# Side-chain changes in a minibinder against an IclR-type helix-turn-helix domain

The starting design was a 94-residue minibinder modelled against an HTH iclR-type domain-containing protein from a Gammaproteobacteria bacterium.

Target sequence: MSINEMNKKYNSIEKCLYILSCFSTENSSMSLDEISEKTNFNITTTYRNLQTLIDFGYISRRMDRKYCIGPSFVYLSAVANKDLELSQV

Starting binder sequence: EILLFDAYGVTIEFYDEDEYNPVYFLRSGGRDYEAFLFNDIKGEVWLMIIDDDDDTAYKMKIPESLLDKNRQVTEEDFYRQVAILLRKIRKLRQ

Predicted structure:
Amino acid sequence: MSINEMNKKYNSIEKCLYILSCFSTENSSMSLDEISEKTNFNITTTYRNLQTLIDFGYISRRMDRKYCIGPSFVYLSAVANKDLELSQV
Amino acid sequence: EILLFDAYGVTIEFYDEDEYNPVYFLRSGGRDYEAFLFNDIKGEVWLMIIDDDDDTAYKMKIPESLLDKNRQVTEEDFYRQVAILLRKIRKLRQ
Repeated sequence: MSINEMNKKYNSIEKCLYILSCFSTENSSMSLDEISEKTNFNITTTYRNLQTLIDFGYISRRMDRKYCIGPSFVYLSAVANKDLELSQV
Repeated sequence: EILLFDAYGVTIEFYDEDEYNPVYFLRSGGRDYEAFLFNDIKGEVWLMIIDDDDDTAYKMKIPESLLDKNRQVTEEDFYRQVAILLRKIRKLRQ
């Protein structure tokens, strides 16, 4: 399956994962327009997927209306580390 | 149920009570809408209304005079801006 076919027929889970992948230590917060531009999802699609991510705590909306990675990942990281001892390498 | 805006024919179905950035779910003219504020790349504040029936996005810049030092809008001014934009949307449909 080509990347173009995935872009044209992404399900909501795939779109949410793609949005999350745009965040980094260099770009830790972005506006709605910035995320829409970076993902090439239209503004409505971007908004709807961000609302879902917010509902699950994977994204937080800041007081300045920028989006950033949410607190659920702190918890999930702790869960993963409890069962995985990769930090001992 | 939610009170109607008599002059604009708007019913507020409910809203997501975010402390600073609520999202309002509205019904007007037999259609469902979502209304919220967002900032563009330049930091300008906009009102977005999305038509939930066809996903069309409409936006209108919030006048700087309505923004406080934290770039927030009072609930009363937000409602007024929503009414203005919904009126424009309804005219486009005629």

The binder met the target mainly through strands 4 and 5 and nearby loops. Its F36, F38, M48 and I50 covered a patch formed by target L32, I43, T44 and Y47, while its E34, D52 and D55 formed salt bridges with target R48. Binder L37 hydrogen-bonded through its backbone to target R61, and binder N39, R71 and Q72 engaged the stretch from target M63 to R65.

All structures and outcomes here are model predictions, and experiments might show different effects on binding. At each step, a script applied one or more changes to the baseline, meaning the best design up to that point.

## Step 1. N39D

N39D was predicted to be advantageous and became the baseline. On binder strand 4, the asparagine had hydrogen-bonded to target R65 and the backbone of target D64. The aspartate gave up the D64 bond but stayed against R65, now in a salt bridge, and its backbone bonded to target S31. Binder N21 also gained a bond to the target M63 backbone, and binder V45 settled against R65. A carboxylate probably complemented the arginine better than a neutral amide had.

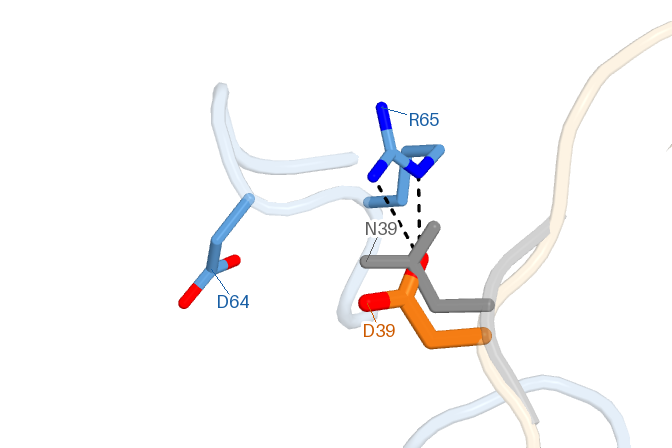
N39D near target D64 and R65, with the old side chain in gray, the new one in orange and target residues in blue. The close-ups each come from a single predicted structure, whose polar contacts are dashed; the discussion ignores those that don't recur across predictions.

## Step 2. D18M+E34R

D18M+E34R produced a large predicted loss and was discarded. The variant could not be placed reliably on the target, so its contacts were unknown. In the baseline, binder D18 had only grazed target R61, whereas binder E34 had bonded to target Y47 and paired with target R48. Putting a positive charge opposite R48 was the likelier cause, although the two changes were not separated.

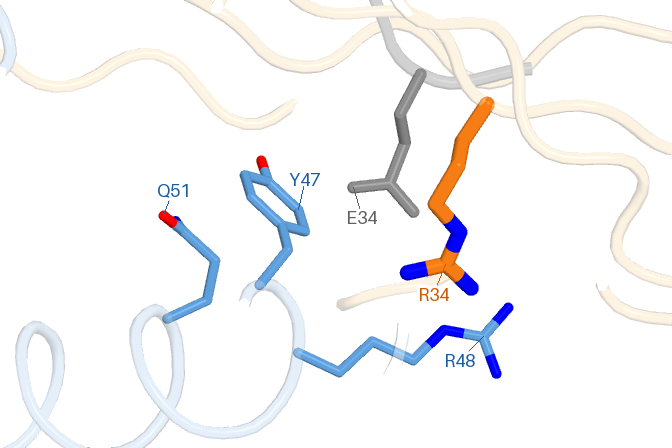
E34R with target Y47, R48 and Q51.

## Step 3. N21E+D52E

N21E+D52E ranked lower, and the baseline stood. Binder loop residue N21 had hydrogen-bonded to target R65 and the M63 backbone. Glutamate lay against target R61 and R65 and formed a salt bridge with the latter, but lost the M63 bond. Binder Y20 shifted from target M63 to S60 and R61, while binder E52 preserved the salt bridge to target R48. Either the loop rearrangement or the longer acid at position 52 may have outweighed the new charge pair.

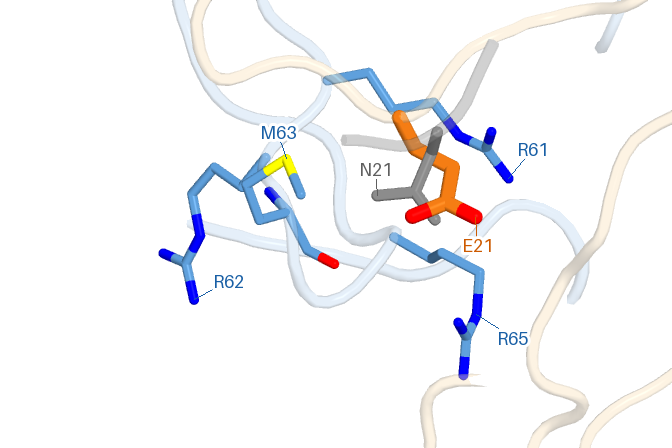
N21E with target R61, R62, M63 and R65.

## Step 4. Y20E+N21Q

Y20E+N21Q was predicted to be neutral and was not adopted. Binder E20 rested on target M63 as the tyrosine had. Binder Q21 lost the hydrogen bond to target R65, but remained against it and kept the bond to the M63 backbone, which its amide could still donate. The loop apparently accommodated a longer amide and did not need an aromatic ring at position 20.

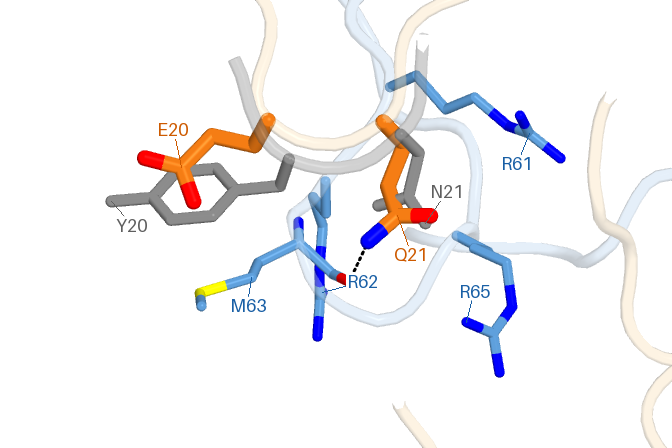
N21Q and Y20E with target R61, R62, M63 and R65.

## Step 5. F36I+I41L

F36I+I41L gave a predicted gain, and both changes were carried forward. On binder strand 4, F36 had touched target L32 and Y47; the smaller isoleucine kept only Y47. In the following loop, L41 lay against target D33 and E34 just as isoleucine had. Binder F38 gained contact with target I43, while binder N21 lost its M63 bond and both N21 and D39 stopped packing against target R65. The hydrophobic patch may have fitted together better, but neither change could be credited alone.

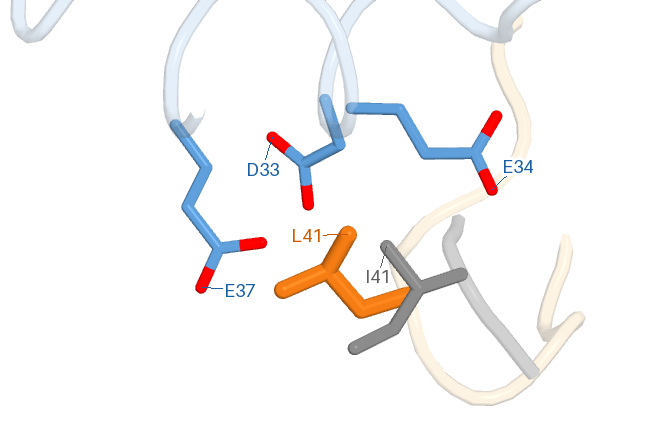
I41L with target D33, E34 and E37.

## Step 6. Y20A+R27K+R71G

Y20A+R27K+R71G ranked higher and replaced the baseline. Binder A20 still touched target M63, and position 27 on strand 3 had no persistent target contact before or after. Binder G71 kept the hydrogen bond to target R65, which came from the backbone and needed no side chain. Binder N21 regained its bond to the M63 backbone. Trimming bulky loop residues, including a positive charge near R65, may have eased the fit, though the individual contributions were unresolved.

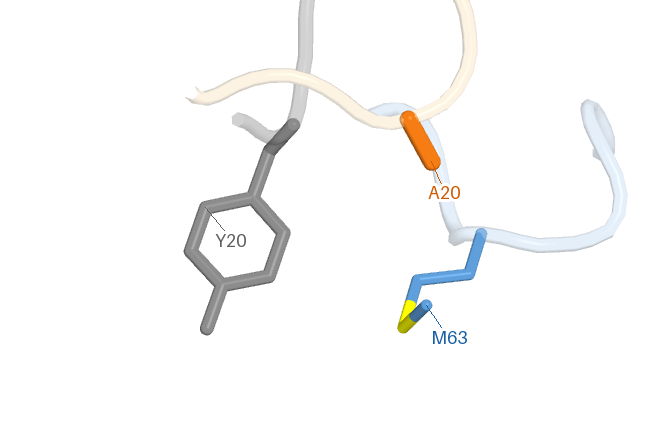
Y20A with target M63, with the old binder superimposed on the new pose.

## Step 7. P22G+V23T

P22G+V23T was predicted to be beneficial, and the pair was retained. On binder strand 3, V23 had made a nonpolar contact with target Y47. Threonine, similar in shape but bearing a hydroxyl, hydrogen-bonded to it. Position 22 went from no lasting contact to a slight touch on target R61.

The neighbouring binder loop also moved: A20 and N21 left target M63, N21 came to rest on target Q51 and I54, and D18 approached the like-charged target D55. The new hydrogen bond and the backbone freedom of glycine could each have contributed.

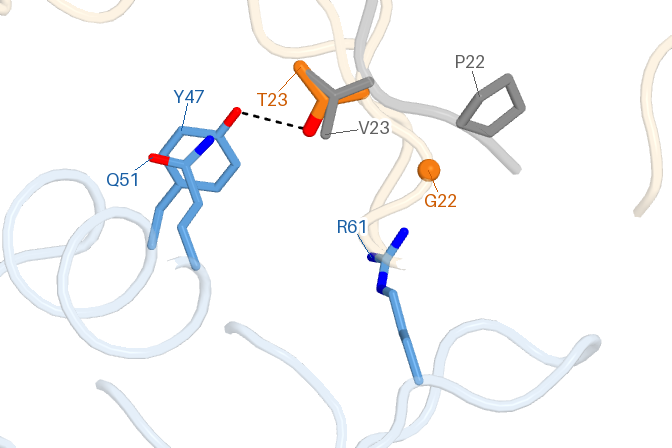
V23T and P22G with target Y47, Q51 and R61.

## Step 8. L4N+D54T

L4N+D54T left the ranking essentially unchanged and was set aside. Neither binder position 4, on strand 1, nor loop position 54 had a sustained target contact in either design, which probably explained the lack of effect.

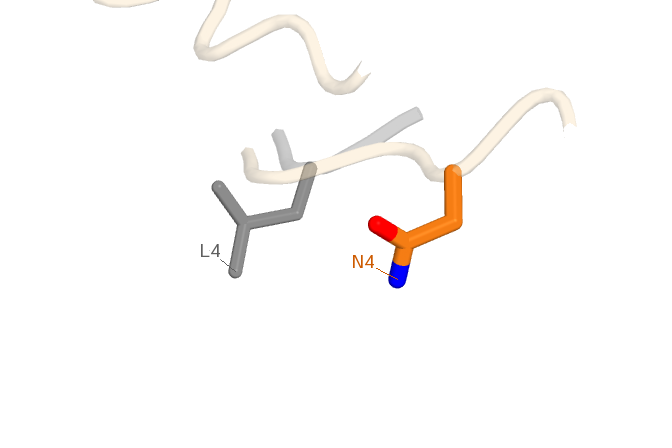
L4N, with the old binder superimposed on the new pose and no target residue near enough to draw.

## Step 9. F25Y

F25Y was predicted to be tolerated, without displacing the baseline. The phenylalanine on binder strand 3 had made no stable contact, and tyrosine only brushed target Q51. Binder L41 additionally touched target E37. The added hydroxyl found no hydrogen-bond partner on the target and seemed too peripheral to matter.

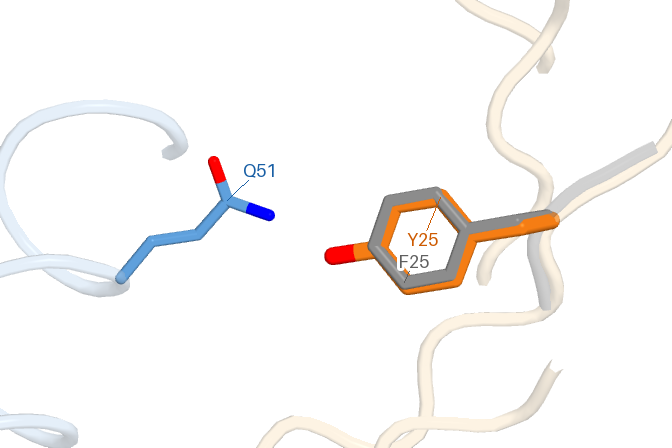
F25Y with target Q51.

## Step 10. E44D+T74P

E44D+T74P brought neither a predicted gain nor a loss, so the baseline was kept. Shortening the acid on binder strand 5 and placing proline in a binder loop altered positions that had no regular contact with the target, and neither acquired any.

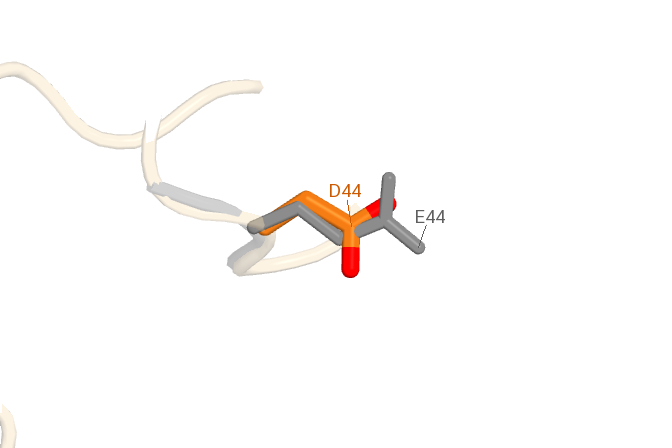
E44D, with no target residue near enough to draw.

## Step 11. L41V+E44D

L41V+E44D ranked about level with the baseline and was not carried forward. Binder V41 kept leucine's contacts with target D33 and E34, reached target E37, and formed a backbone hydrogen bond to D33. Binder D40 also moved against D33, while binder D44 stayed out of contact. The shorter side chain appeared to let the loop sit closer, with no net predicted benefit.

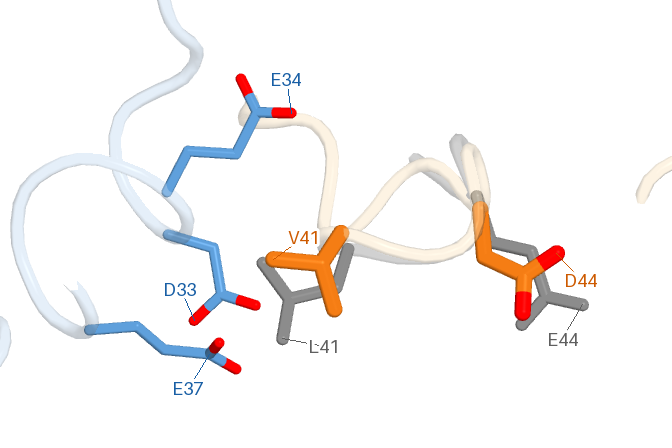
L41V and E44D with target D33, E34 and E37.

## Step 12. L41V+T74P

L41V+T74P was predicted to be neutral and was dropped. Binder V41 again added the backbone bond to target D33 and the contact with target E37, while binder P74 did not engage the target. Binder D40 again lay against D33, and bringing these acids together may have offset the new bond.

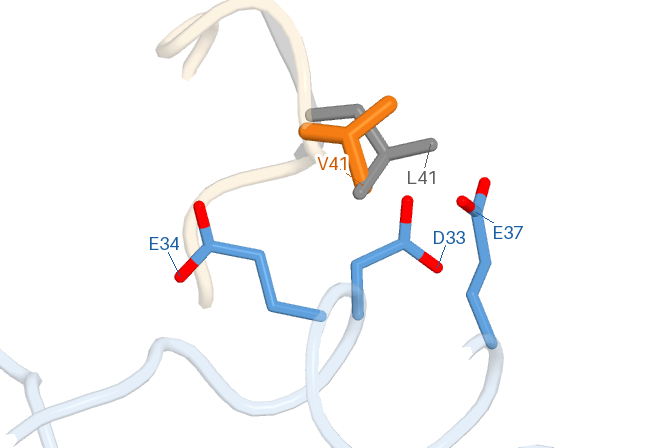
L41V with target D33, E34 and E37.

## Step 13. I36R

I36R was predicted to be severely damaging and was rejected. Binder I36 had been seated against target Y47 and R61. Arginine retained the Y47 contact and hydrogen-bonded to target Y67, but placed its positive charge close to R61. Binder N21 lost its backbone bond to R61, although binder M48 gained contact with target L32.

As the only change, the arginine accounted for the loss. Charge repulsion and the cost of enclosing a charged group were plausible reasons, since the site had accepted nonpolar phenylalanine and isoleucine.

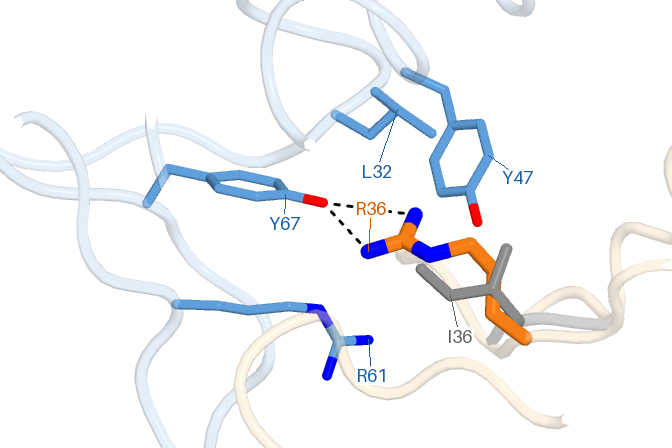
I36R with target L32, Y47, R61 and Y67.

## Step 14. L3E+L41V

L3E+L41V was neither superior nor inferior by the score, and the baseline remained. Binder position 3, on strand 1, made no lasting target contact as leucine or glutamate. Binder V41 and D40 repeated their closer approach to target D33, again to no apparent advantage.

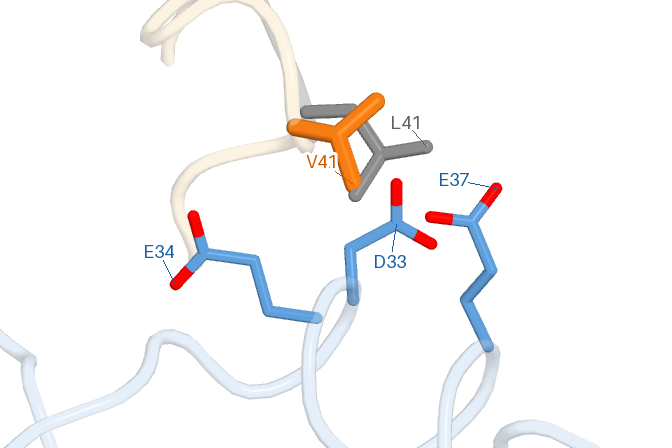
L41V beside target D33, E34 and E37.

## Step 15. T11N+D16E+L41V

T11N+D16E+L41V was predicted to be tolerated but was not retained. Binder positions 11 and 16, on strand 2, stayed off the interface, and V41 made the same added contacts with target D33 and E37. Binder N21 exchanged its backbone bond to target R61 for a hydrogen bond to target D55, which suggested that this loop had comparably favorable arrangements.

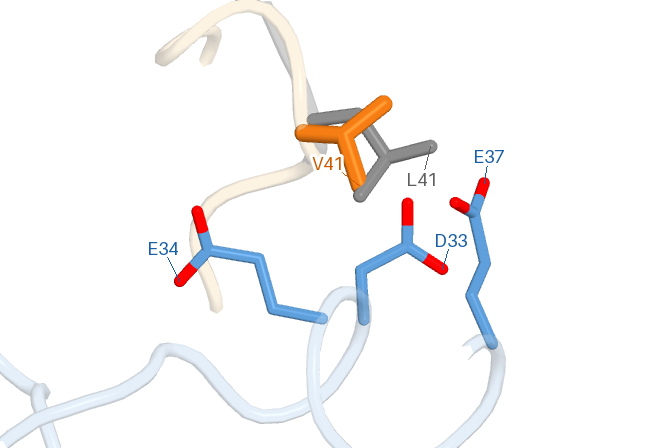
L41V and nearby target residues D33, E34 and E37.

## Step 16. K27R+L67I

K27R+L67I ranked about the same as the baseline, which stayed in place. Both changes were conservative, and neither binder position engaged the target. Restoring the original arginine without penalty hinted that R27K had contributed little in step 6.

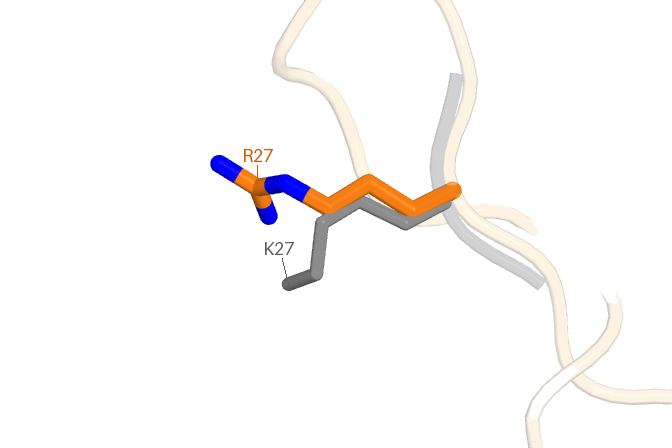
K27R, with no target residue near enough to draw.

## Step 17. L41V

L41V alone was predicted to be neutral and was not adopted. Binder V41 added the backbone bond to target D33 and the contact with target E37, and binder D40 moved against D33. This isolated the change and showed that its extra contacts did not improve the ranking, so its earlier partners had probably not been masking a gain.

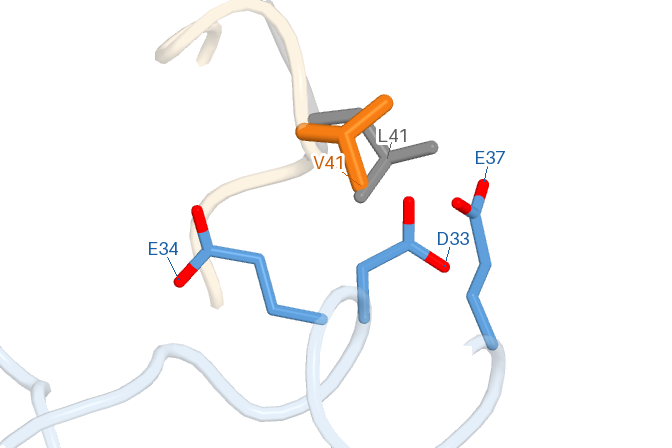
L41V with target D33, E34 and E37.

## Step 18. A20L+F38Y

A20L+F38Y made no appreciable predicted difference, and the baseline was kept. Binder L20, like alanine, only skimmed target I54 and R61. Binder Y38 lay against target L32, D33 and I43 as phenylalanine had. The shared aromatic ring presumably supplied the packing, and the hydroxyl added no hydrogen bond to the target.

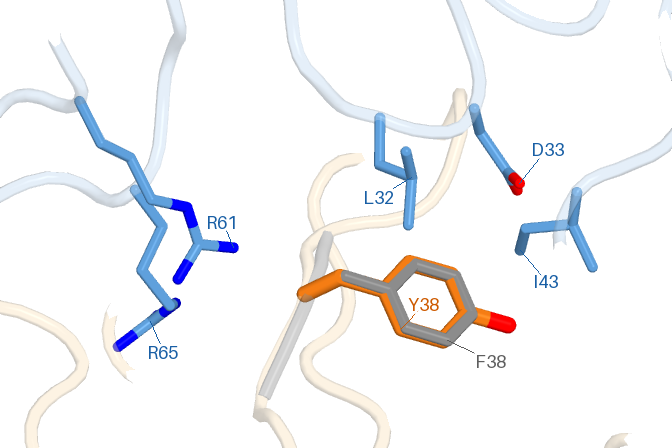
F38Y with target L32, D33, I43, R61 and R65.

## The best design and what the predictions favored

The best design was the baseline from step 7, carrying Y20A, P22G, V23T, R27K, F36I, N39D, I41L and R71G. It ranked far above the starting design, and its interface was predicted with confidence.

Final binder sequence: EILLFDAYGVTIEFYDEDEANGTYFLKSGGRDYEAILFDDLKGEVWLMIIDDDDDTAYKMKIPESLLDKNGQVTEEDFYRQVAILLRKIRKLRQ

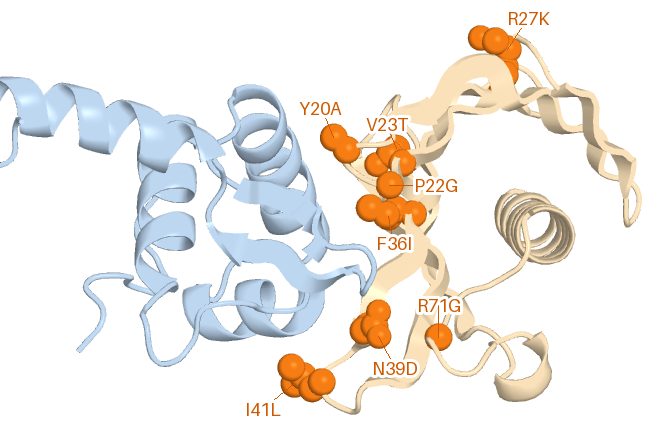
The final complex, with the target in pale blue, the binder in pale orange and side chains that differ from the start as orange spheres.

The predictions favored nonpolar cover over target L32, I43, T44 and Y47, supplied by binder I36, F38, M48 and I50. Tyrosine also served at position 38, while positions 48 and 50 were never varied. Target Y47 additionally took hydrogen bonds from binder T23 and E34, making it a partner for both packing and polar groups.

Around this patch, the preferred designs set acids against target arginines: binder E34, D52 and D55 at R48, and binder D39 at R65. N39D was the only predicted gain traced to a single change. Backbone hydrogen bonds from binder positions 21, 37, 39 and 71 held target R61, S31 and R65, and binder Q72 bonded to the M63 backbone. Glycine sufficed at binder position 71, as did alanine at 20 and either leucine or valine at 41.

The predictions argued most clearly against positive charge facing the target's arginines, directly at binder position 36 and by inference at position 34. Extra acid was not automatically helpful, since the variant with glutamate at positions 21 and 52 ranked lower despite a new salt bridge. Changes made only away from the interface, or only adding contacts at its rim, offered no predicted gain. The favored binder kept the central patch nonpolar and met target R48 and R65 with well-placed carboxylates.